# Refining a nanobody against a DUF302 protein

The target is a DUF302 domain-containing protein from Pseudomonadota, or possibly one domain of it: MMRLPRRSEGLYLVLCLLLWSAGARASEPPAGDGVRMVPLHATLLQASTTKPFEDVREEIEFAITERNFRITGRNTIGAALRKRGFPDFPDVEVIHFCNLQNAREVLLLDPGFVAQMPCRITLHEQNGRVIISAILLPEDNPDERVNAFARRLNRQLREIVDFALYGF

The starting binder is a 118-residue nanobody: QVQLQESGGGLVQAGGSLRLSCAGSGRIDENYILAWFRQAPGKEREFVSSITYDGAHTVYRDSVKGRFTIARDNAANAVYLQMNSLKPEDTAVYYCAARNQLTRVEYWGQGTQVTVSS

The two are predicted to dock like this:
Amino acid sequence: MMRLPRRSEGLYLVLCLLLWSAGARASEPPAGDGVRMVPLHATLLQASTTKPFEDVREEIEFAITERNFRITGRNTIGAALRKRGFPDFPDVEVIHFCNLQNAREVLLLDPGFVAQMPCRITLHEQNGRVIISAILLPEDNPDERVNAFARRLNRQLREIVDFALYGF
Amino acid sequence: QVQLQESGGGLVQAGGSLRLSCAGSGRIDENYILAWFRQAPGKEREFVSSITYDGAHTVYRDSVKGRFTIARDNAANAVYLQMNSLKPEDTAVYYCAARNQLTRVEYWGQGTQVTVSS
């Protein structure tokens, strides 16, 4: 004759909750239609310099290509606005770059990581300085191999920015 | 006026080491970054390494990182490049350069030949 412990309803409820907790592990991406908000942590790498904008742009692009990235696009927002009748608009540019071998390696481990891999550096003029910005890759993935990849890429991003600041 | 003169180049076997020196004359102060560049035959001059006046920041070309070390001696008005684990691809004329961060004026040395045989 098996009796529930008389101490009691609380213990029984705890056992039921533990069983459901054991089934609620880290999961597949959400399924189904619709829009959802997924909170993300992001770190912005940012630096500034008094170097001329064109020098900074050239040095960023050099440091990108030296590290075996391909520049895939540029948005020259400031120049486009100056052509549209705003002749004093400061320089603003977005530089896009990619390495497909890197992308293949990490996306085989975690396809969803693509949403957190914006491979770009932005440049803008403000208050007599050039501001260099990049969003770092997250290093808090459950798969440590993805984190090793993210740390390597974040080191390369820092090195690219350092070249623009302290390179020649 | 700043003048720069490189020395220490030569012939070395792959895996070997060389130390380049760059002697400066004239006023080099905290406003300068010093650097090494190199140029292989038929190629454009390329950045190798740079260092700020206080030595707090160093930058390296990716292909030399971990093998080359830049150093600066402000009292001697000199910059050095320690090159270890040399490869045939490092064969080039190496140039010392200085850039004033405020004026952007640049000064260049005459170069010293480094040849790495395989």
């Amino acid at each position: 004759m098996m009796r529930l412990p008389r101490r009691s309803e609380g213990l029984y409820l705890v056992l039921c909750l533990l069983l459901w907790s054991a089934g609620a592990r880290a999961s597949e991406p959400p399924a189904g239609d619709g829009v959802r908000m997924v909170p993300l942590h992001a770190t912005l790498l940012q630096a500034s310099t008094t170097k001329p904008f064109e020098d900074v742009r050239e040095e960023i692009e050099f440091a990108i290509t030296e590290r075996n990235f391909r520049i895939t696009g540029r948005n020259t927002i400031g120049a486009a606005l100056r052509k549209r009748g705003f002749p004093d608009f400061p320089d603003v540019e977005v530089i896009h770059f990619c390495n497909l071998q890197n992308a293949r390696e990490v996306l085989l481990l975690d396809p969803g990581f693509v949403a957190q891999m914006p491979c770009r550096i932005t440049l803008h003029e403000q208050n007599g300085r050039v501001i260099i910005s990049a969003i770092l890759l997250p290093e808090d993935n459950p798969d440590e191999r993805v984190n090793a990849f993210a740390r390597r890429l974040n080191r390369q991003l820092r090195e690219i920015v350092d070249f623009a600041l302290y390179g020649f | 006026q700043v003048q720069l003169q490189e020395s220490g180049g030569g012939l070395v076997q792959a895996g070997g080491s060389l130390r380049l020196s760059c002697a400066g004359s004239g006023r080099i102060d905290e406003n300068y970054i010093l650097a090494w560049f190199r140029q292989a035959p038929g190629k454009e001059r390329e950045f190798v390494s740079s260092i700020t006046y206080d030595g707090a920041h160093t930058v390296y070309r990716d292909s030399v990182k971990g093998r080359f070390t830049i150093a600066r001696d402000n009292a001697a008005n000199a910059v050095y490049l320690q090159m270890n684990s040399l490869k045939p691809e490092d064969t080039a004329v190496y140039y010392c350069a200085a850039r004033n961060q405020l004026t952007r004026v640049e000064y260049w040395g005459q170069g010293t030949q480094v040849t790495v045989s395989s």

All structures and effects described here come from computation, not experiment. Residues are numbered sequentially along each chain, without an antibody numbering scheme.

The starting design wraps around the target's C-terminus. The target's last residue, Phe168, lies among binder residues Ala35, Phe37, Phe47, Ala97, Arg99 and Glu106. Binder Ile33, Thr52, His57 and Val59 surround target Tyr166, whose backbone forms a hydrogen bond with binder Ser50. In CDR3, Arg99 and Arg104 form salt bridges with target Glu59 and Asp55, respectively, although both lie near the target's positive Lys51.

Each design below is built on, and compared with, the best one so far, called the working design. Replacements always refer to binder residues.

## Design 1

With Ile33Phe + Val59Thr, binding is predicted to deteriorate versus the starting design. Ile33 in CDR1 rests against target Tyr166, while Val59 in CDR2 touches target Phe163 and Tyr166. The variant has no reliable binding pose. Threonine's hydroxyl may suit this aromatic surface poorly, but the two effects cannot be separated here. Neither replacement is kept.

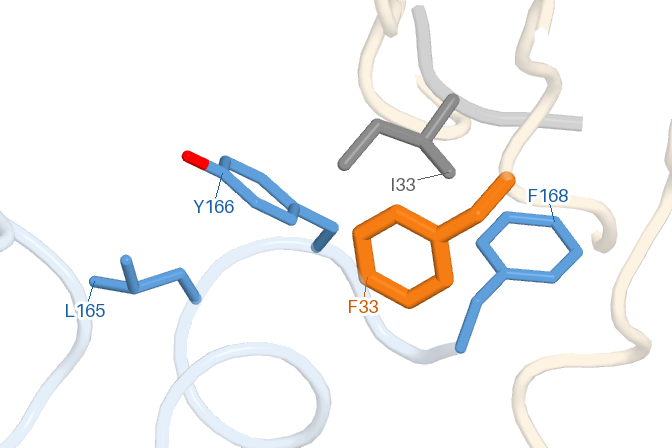
Ile33Phe near target Leu165, Tyr166 and Phe168, with the old side chain gray, the new one orange and target residues blue. Here and below, any dashes link polar atoms that lie close in one sampled model; the text goes by what most predictions agree on, which may be fewer bonds.

## Design 2

Under Thr52Phe + Arg99Leu, interaction with the target is expected to be strongly disfavoured. A bulky ring replaces the small CDR2 threonine beside target Tyr166, and leucine cannot reproduce Arg99's salt bridge to target Glu59. No dependable pose emerges. Crowding, loss of charge or both could be responsible, and the pair is dropped.

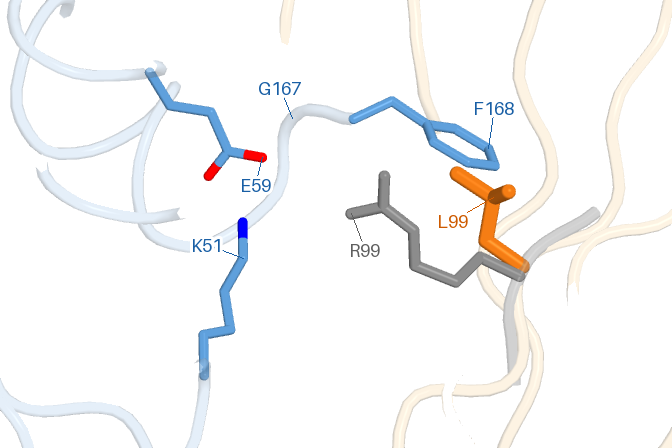
Arg99Leu overlaid on the earlier pose, with target Lys51, Glu59 and Phe168.

## Design 3

Leu34Phe + Arg99Tyr is predicted to yield a looser binder. Leu34 in CDR1 makes no consistent target contact, so any effect there is probably indirect. Tyrosine at 99 could in principle lie against target Phe168, but it has no positive charge for target Glu59. The variant's placement is uncertain, and both replacements are discarded.

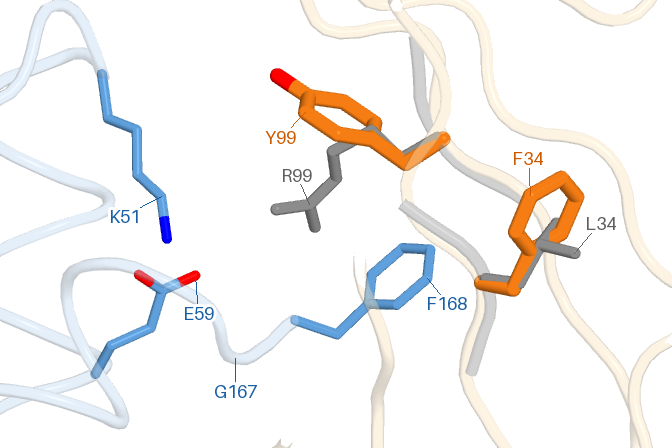
Leu34Phe + Arg99Tyr overlaid on the earlier pose, with target Lys51, Glu59 and Phe168.

## Design 4

With His57Trp, predicted binding weakens. The CDR2 histidine sits against target Tyr166. Tryptophan offers more aromatic surface, yet the variant cannot be placed with confidence. The larger ring system may not fit this spot, and His57 stays.

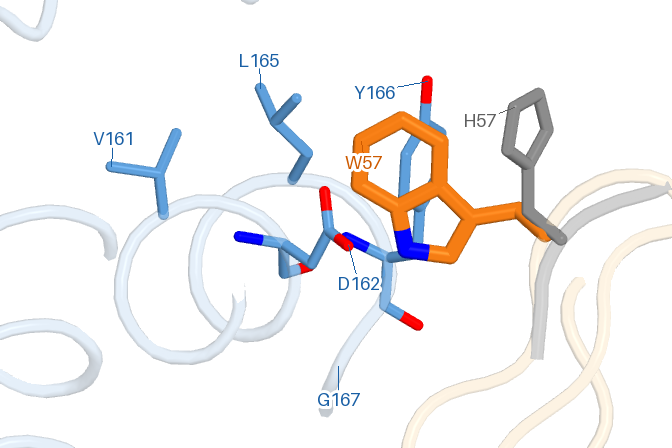
His57Trp overlaid on the earlier pose, with target Asp162, Leu165 and Tyr166.

## Design 5

Under Ala97Asn, the modelled interaction is heavily disfavoured. Ala97, at the base of CDR3, lines the pocket for target Phe168. Asparagine is larger and polar, so it probably crowds the ring while finding few hydrogen-bond partners. No convincing pose remains, and the alanine is retained.

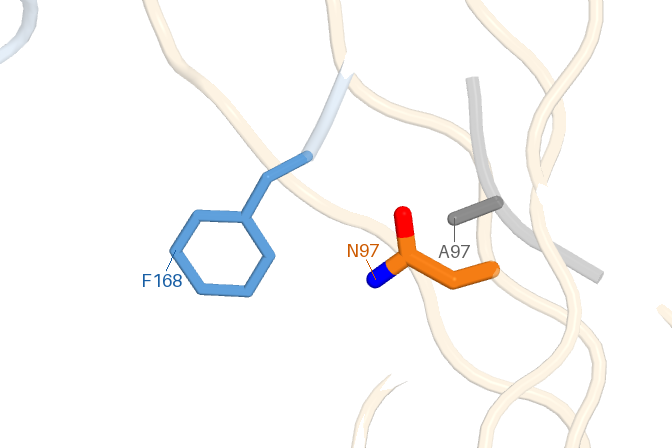
Ala97Asn beside target Phe168.

## Design 6

Val59Leu is expected to give a weaker binder. Leucine preserves the hydrophobic character facing target Phe163 and Tyr166, but it is longer and branches differently. The variant has no well-defined pose, which suggests that shape matters here as well as hydrophobicity. The working design is unchanged.

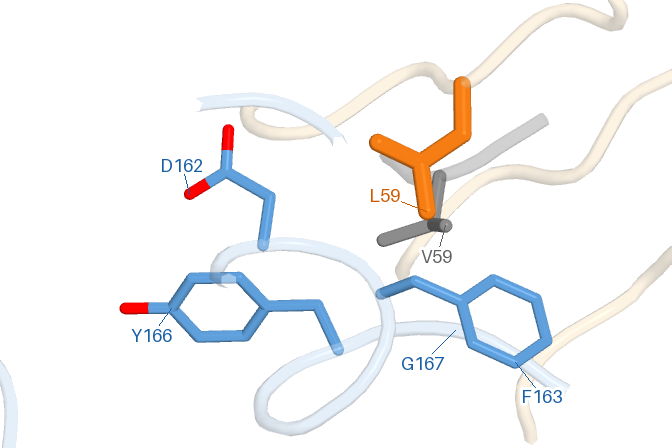
Val59Leu near target Asp162, Phe163 and Tyr166.

## Design 7

With Arg99Ile, computed binding declines, and no trustworthy pose is found. This time position 99 changes alone. Arginine can lay its long side chain against target Phe168 while pairing with target Glu59, whereas isoleucine lacks both the reach and the charge. That salt bridge seems worth the repulsion from target Lys51, so Arg99 stays.

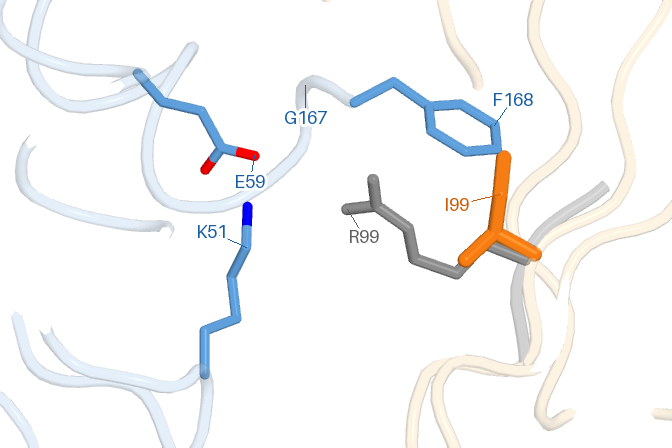
Arg99Ile overlaid on the earlier pose, with target Lys51, Glu59 and Phe168.

## Design 8

Under His57Asn, the interaction is predicted to be disfavoured. Asparagine can mimic some of histidine's hydrogen bonding but has no ring to set against target Tyr166. The pose is again uncertain, and the replacement is dropped. Taken with the tryptophan result, this suggests that a modestly sized ring suits position 57.

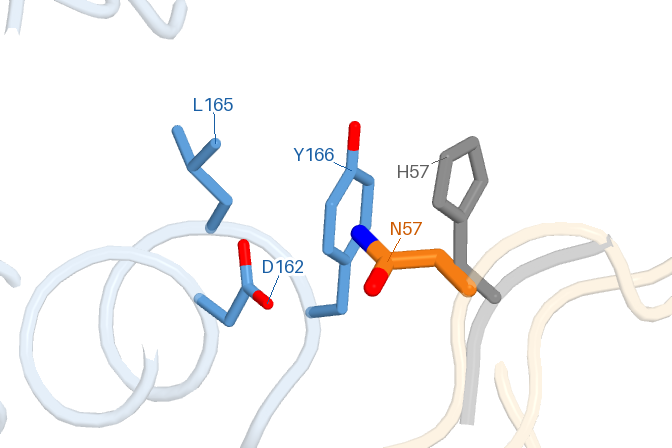
His57Asn overlaid on the earlier pose, with target Asp162, Leu165 and Tyr166.

## Design 9

Ala98Val is predicted to yield a tighter binder. This CDR3 position only grazes target Phe168, both before and after, so direct contacts do not explain the gain. The branched valine may steady the base of the loop. The variant becomes the working design.

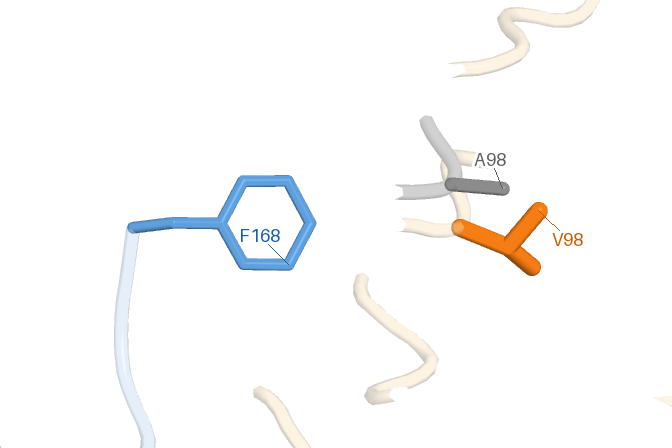
Ala98Val near target Phe168.

## Design 10

With Ala35Gly + Arg104Trp, predicted binding improves over the working design. Removing the CDR1 methyl group leaves position 35 scarcely in contact with target Phe168. Arg104, which in the working design touches target Pro52 and pairs with Asp55, gives way to a tryptophan that covers the target's Thr50, Lys51 and Pro52 loop and hydrogen bonds to its Thr50 backbone.

Binder Arg99 picks up the salt bridge to target Asp55, though binder Lys65 now comes near the like-charged target Arg67. A broad, neutral ring plausibly suits the lysine-bearing loop, but this design cannot divide the credit between the replacements. Both are carried forward.

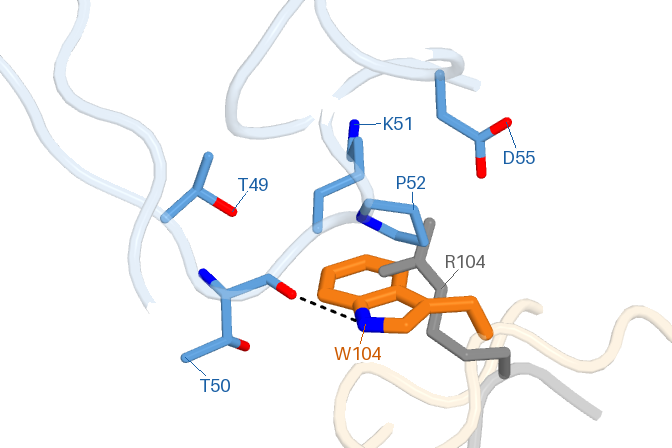
Arg104Trp beside target Thr50, Lys51, Pro52 and Asp55.

## Design 11

Under Ile33Phe, now on its own, the interaction is expected to be essentially unaffected. Phenylalanine meets target Tyr166 and Phe168, just as isoleucine does in the working design. Elsewhere, binder Asp62 loses its contact and salt bridge with target Arg67. Position 33 appears to tolerate either hydrophobic side chain, and Ile33 is kept.

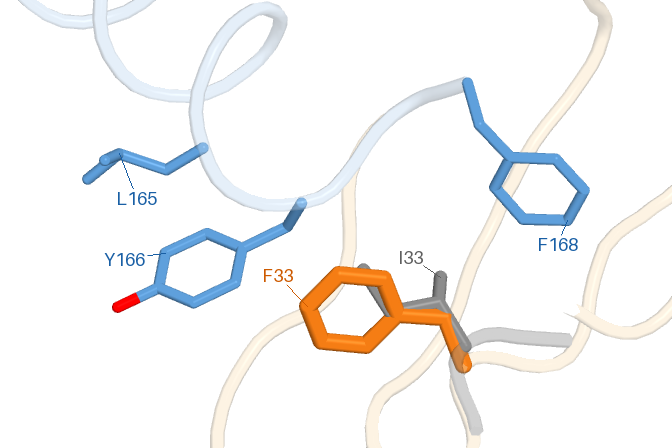
Ile33Phe near target Leu165, Tyr166 and Phe168.

## Design 12

Ile33Val + Ser50Gln is predicted to give a much looser binder, with no credible pose. Valine shortens the side chain touching target Tyr166 and Phe168. Glutamine lengthens the CDR2 serine that hydrogen bonds to the target's Tyr166 backbone, where space is probably tight. Either could contribute, and neither is adopted.

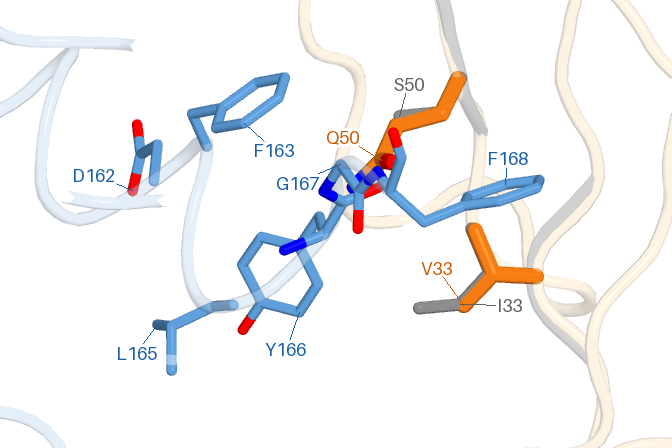
Ile33Val + Ser50Gln overlaid on the earlier pose, with target Phe163, Tyr166, Gly167 and Phe168.

## Design 13

With Trp104Phe, predicted binding holds steady. Phenylalanine still lies against target Lys51 and Pro52 but gives up the contact and hydrogen bond with target Thr50. Farther away, binder Asp62 loses its salt bridge to target Arg67, while binder Lys65 escapes repulsion from that residue. Aromatic packing therefore seems more important at 104 than the hydrogen bond. Trp104 remains.

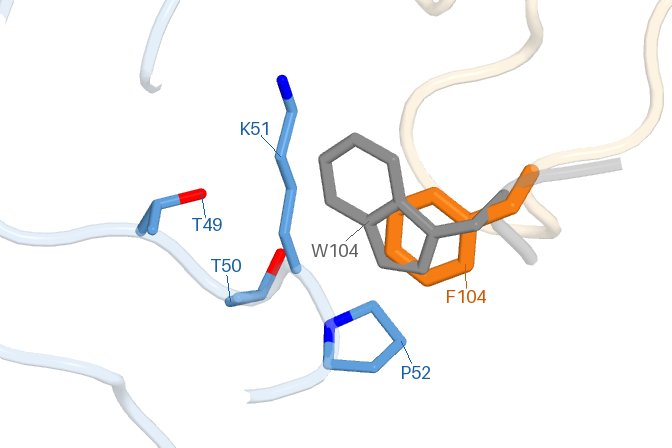
Trp104Phe beside target Thr50, Lys51 and Pro52.

## Design 14

Under Gly35Trp, the computed interaction is strongly disfavoured, and the binder cannot be reliably positioned. Gly35 borders the pocket for target Phe168 and makes little contact itself. Tryptophan probably occupies the space that the target's ring needs. The glycine stays.

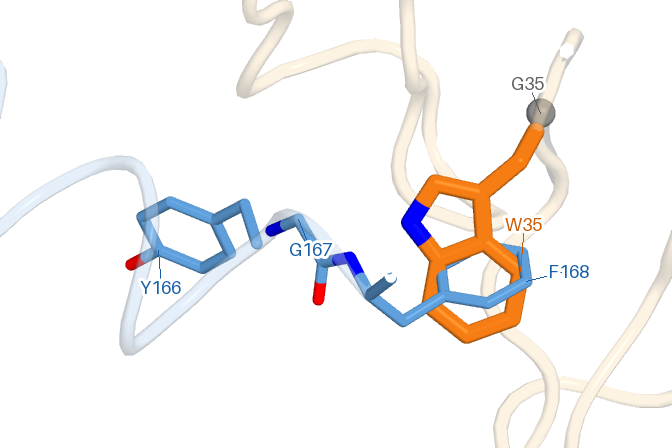
Gly35Trp overlaid on the earlier pose, with target Tyr166, Gly167 and Phe168.

## Design 15

Val59Phe is predicted to yield a much tighter binder. In the working design, valine touches target Asp162, Phe163 and Tyr166 on the C-terminal helix. Phenylalanine keeps these contacts and reaches target Gly167. A flat ring may fit against the two target aromatics in a way that valine, leucine and threonine cannot.

The surrounding interface also adjusts. Binder Ile33 gains contact with target Gly167 as binder Phe47 loses it, and Trp104 adds a hydrogen bond to target Thr50. Binder Ser50 now bonds to the backbone of target Phe168 instead of Tyr166, and binder Arg61 stops packing against target Glu66. This variant becomes the working design.

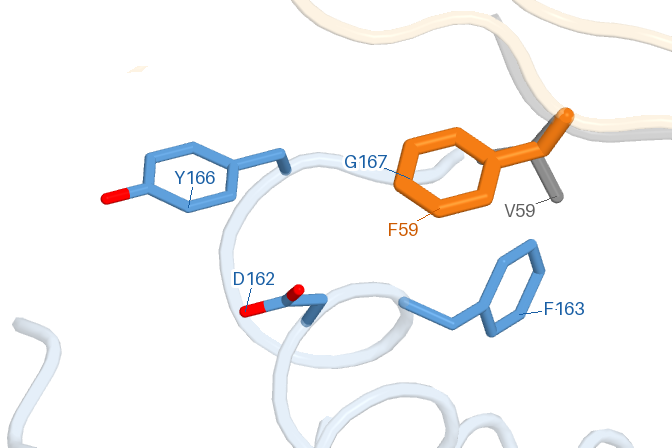
Val59Phe with target Asp162, Phe163, Tyr166 and Gly167, the old binder overlaid on the new pose.

## Design 16

With Trp104Arg, predicted binding deteriorates sharply. The restored arginine forms salt bridges with target Asp55 and Glu59, but it abandons target Thr50 and Pro52 and puts a positive charge beside target Lys51. Binder Arg99 loses its bridge to Asp55, and binder Glu106 loses contact with target Phe168. The two arginines appear to compete for the same acidic patch. This isolated reversal supports a ring at 104, and tryptophan is retained.

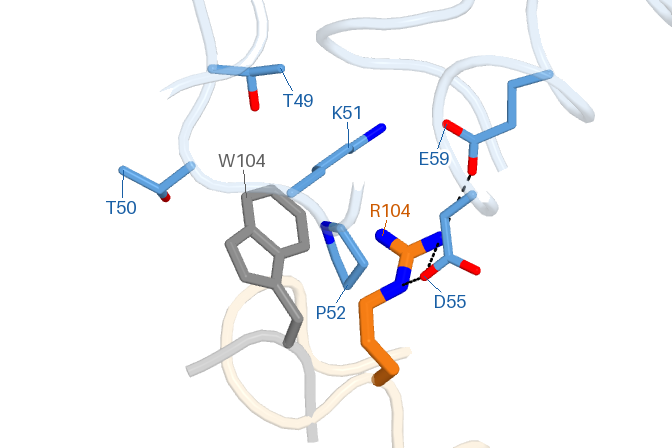
Trp104Arg among target Thr50, Lys51, Pro52, Asp55 and Glu59.

## Design 17

Under Ile33Ser + Ser50Arg, the interaction is expected to be greatly disfavoured. Serine at 33 removes hydrophobic surface from target Tyr166, Gly167 and Phe168. Arginine at 50 puts a long, charged side chain where a small one fits against target Phe168. No reliable pose results. As in design 12, shrinking 33 and enlarging 50 cannot be judged separately, and both replacements are dropped.

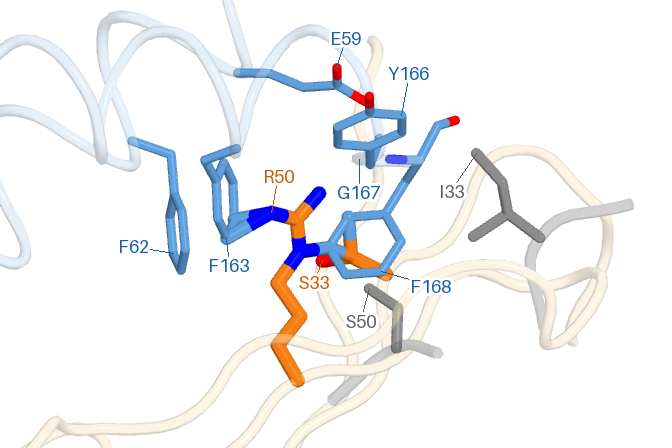
Ile33Ser + Ser50Arg near target Phe163, Tyr166, Gly167 and Phe168.

## Design 18

His57Asn + Phe59Val is predicted to give a far weaker binder. Asn57 still touches target Tyr166, but Val59 falls short of target Gly167. The adjustments seen in design 15 largely reverse, including Ile33's contact with target Gly167 and Trp104's added hydrogen bond, and binder Phe47 loses target Phe62. Both replacements probably contribute, since earlier single changes favoured histidine at 57 and phenylalanine at 59. Neither is kept.

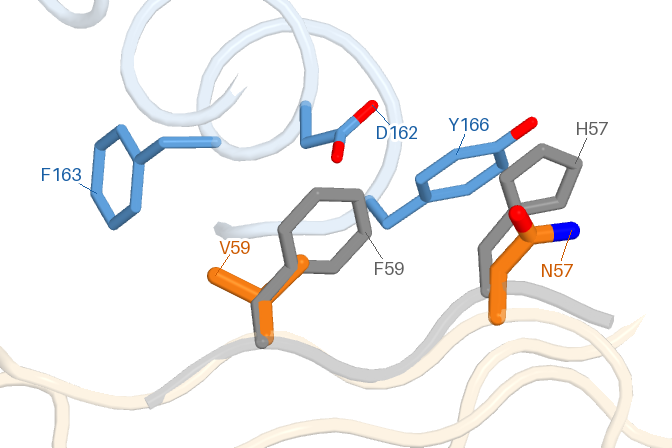
His57Asn + Phe59Val with target Asp162, Phe163 and Tyr166, the old binder overlaid on the new pose.

## The resulting nanobody

The best overall is design 15, which carries Ala35Gly + Val59Phe + Ala98Val + Arg104Trp. It has a confidently modelled interface and is predicted to bind far better than the starting design.

Its sequence is: QVQLQESGGGLVQAGGSLRLSCAGSGRIDENYILGWFRQAPGKEREFVSSITYDGAHTFYRDSVKGRFTIARDNAANAVYLQMNSLKPEDTAVYYCAVRNQLTWVEYWGQGTQVTVSS

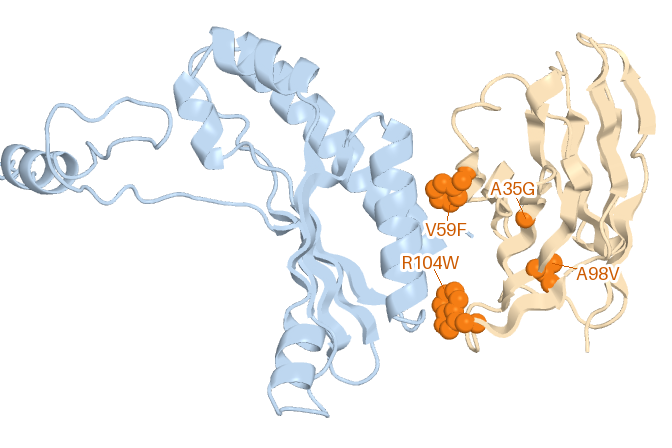
The final complex, with the target pale blue, the binder pale orange and the side chains that differ from the start as orange spheres.

## What this target wants from a binder

The predictions favour an open, largely hydrophobic pocket for target Phe168, lined by binder Ile33, Phe37, Phe47, Ser50 and Ala97, with Arg99 and Glu106 also in contact. Positions 35 and 97 do best small, and Ser50 supplies a backbone hydrogen bond. Valine is preferred over alanine at 98, perhaps for loop support.

Against target Phe163 and Tyr166, the models favour phenylalanine at binder position 59, histidine at 57 and isoleucine or phenylalanine at 33. In CDR3, they favour a division of labour: Arg99 pairs with target Asp55 and Glu59, while tryptophan or phenylalanine at 104 covers target Lys51 and Pro52.

The predictions argue against filling the Phe168 pocket with bulky or polar groups, making position 99 uncharged, placing a second arginine at 104, or shrinking 33 while enlarging 50. Added size is expected to help only where the target offers room and a matching surface.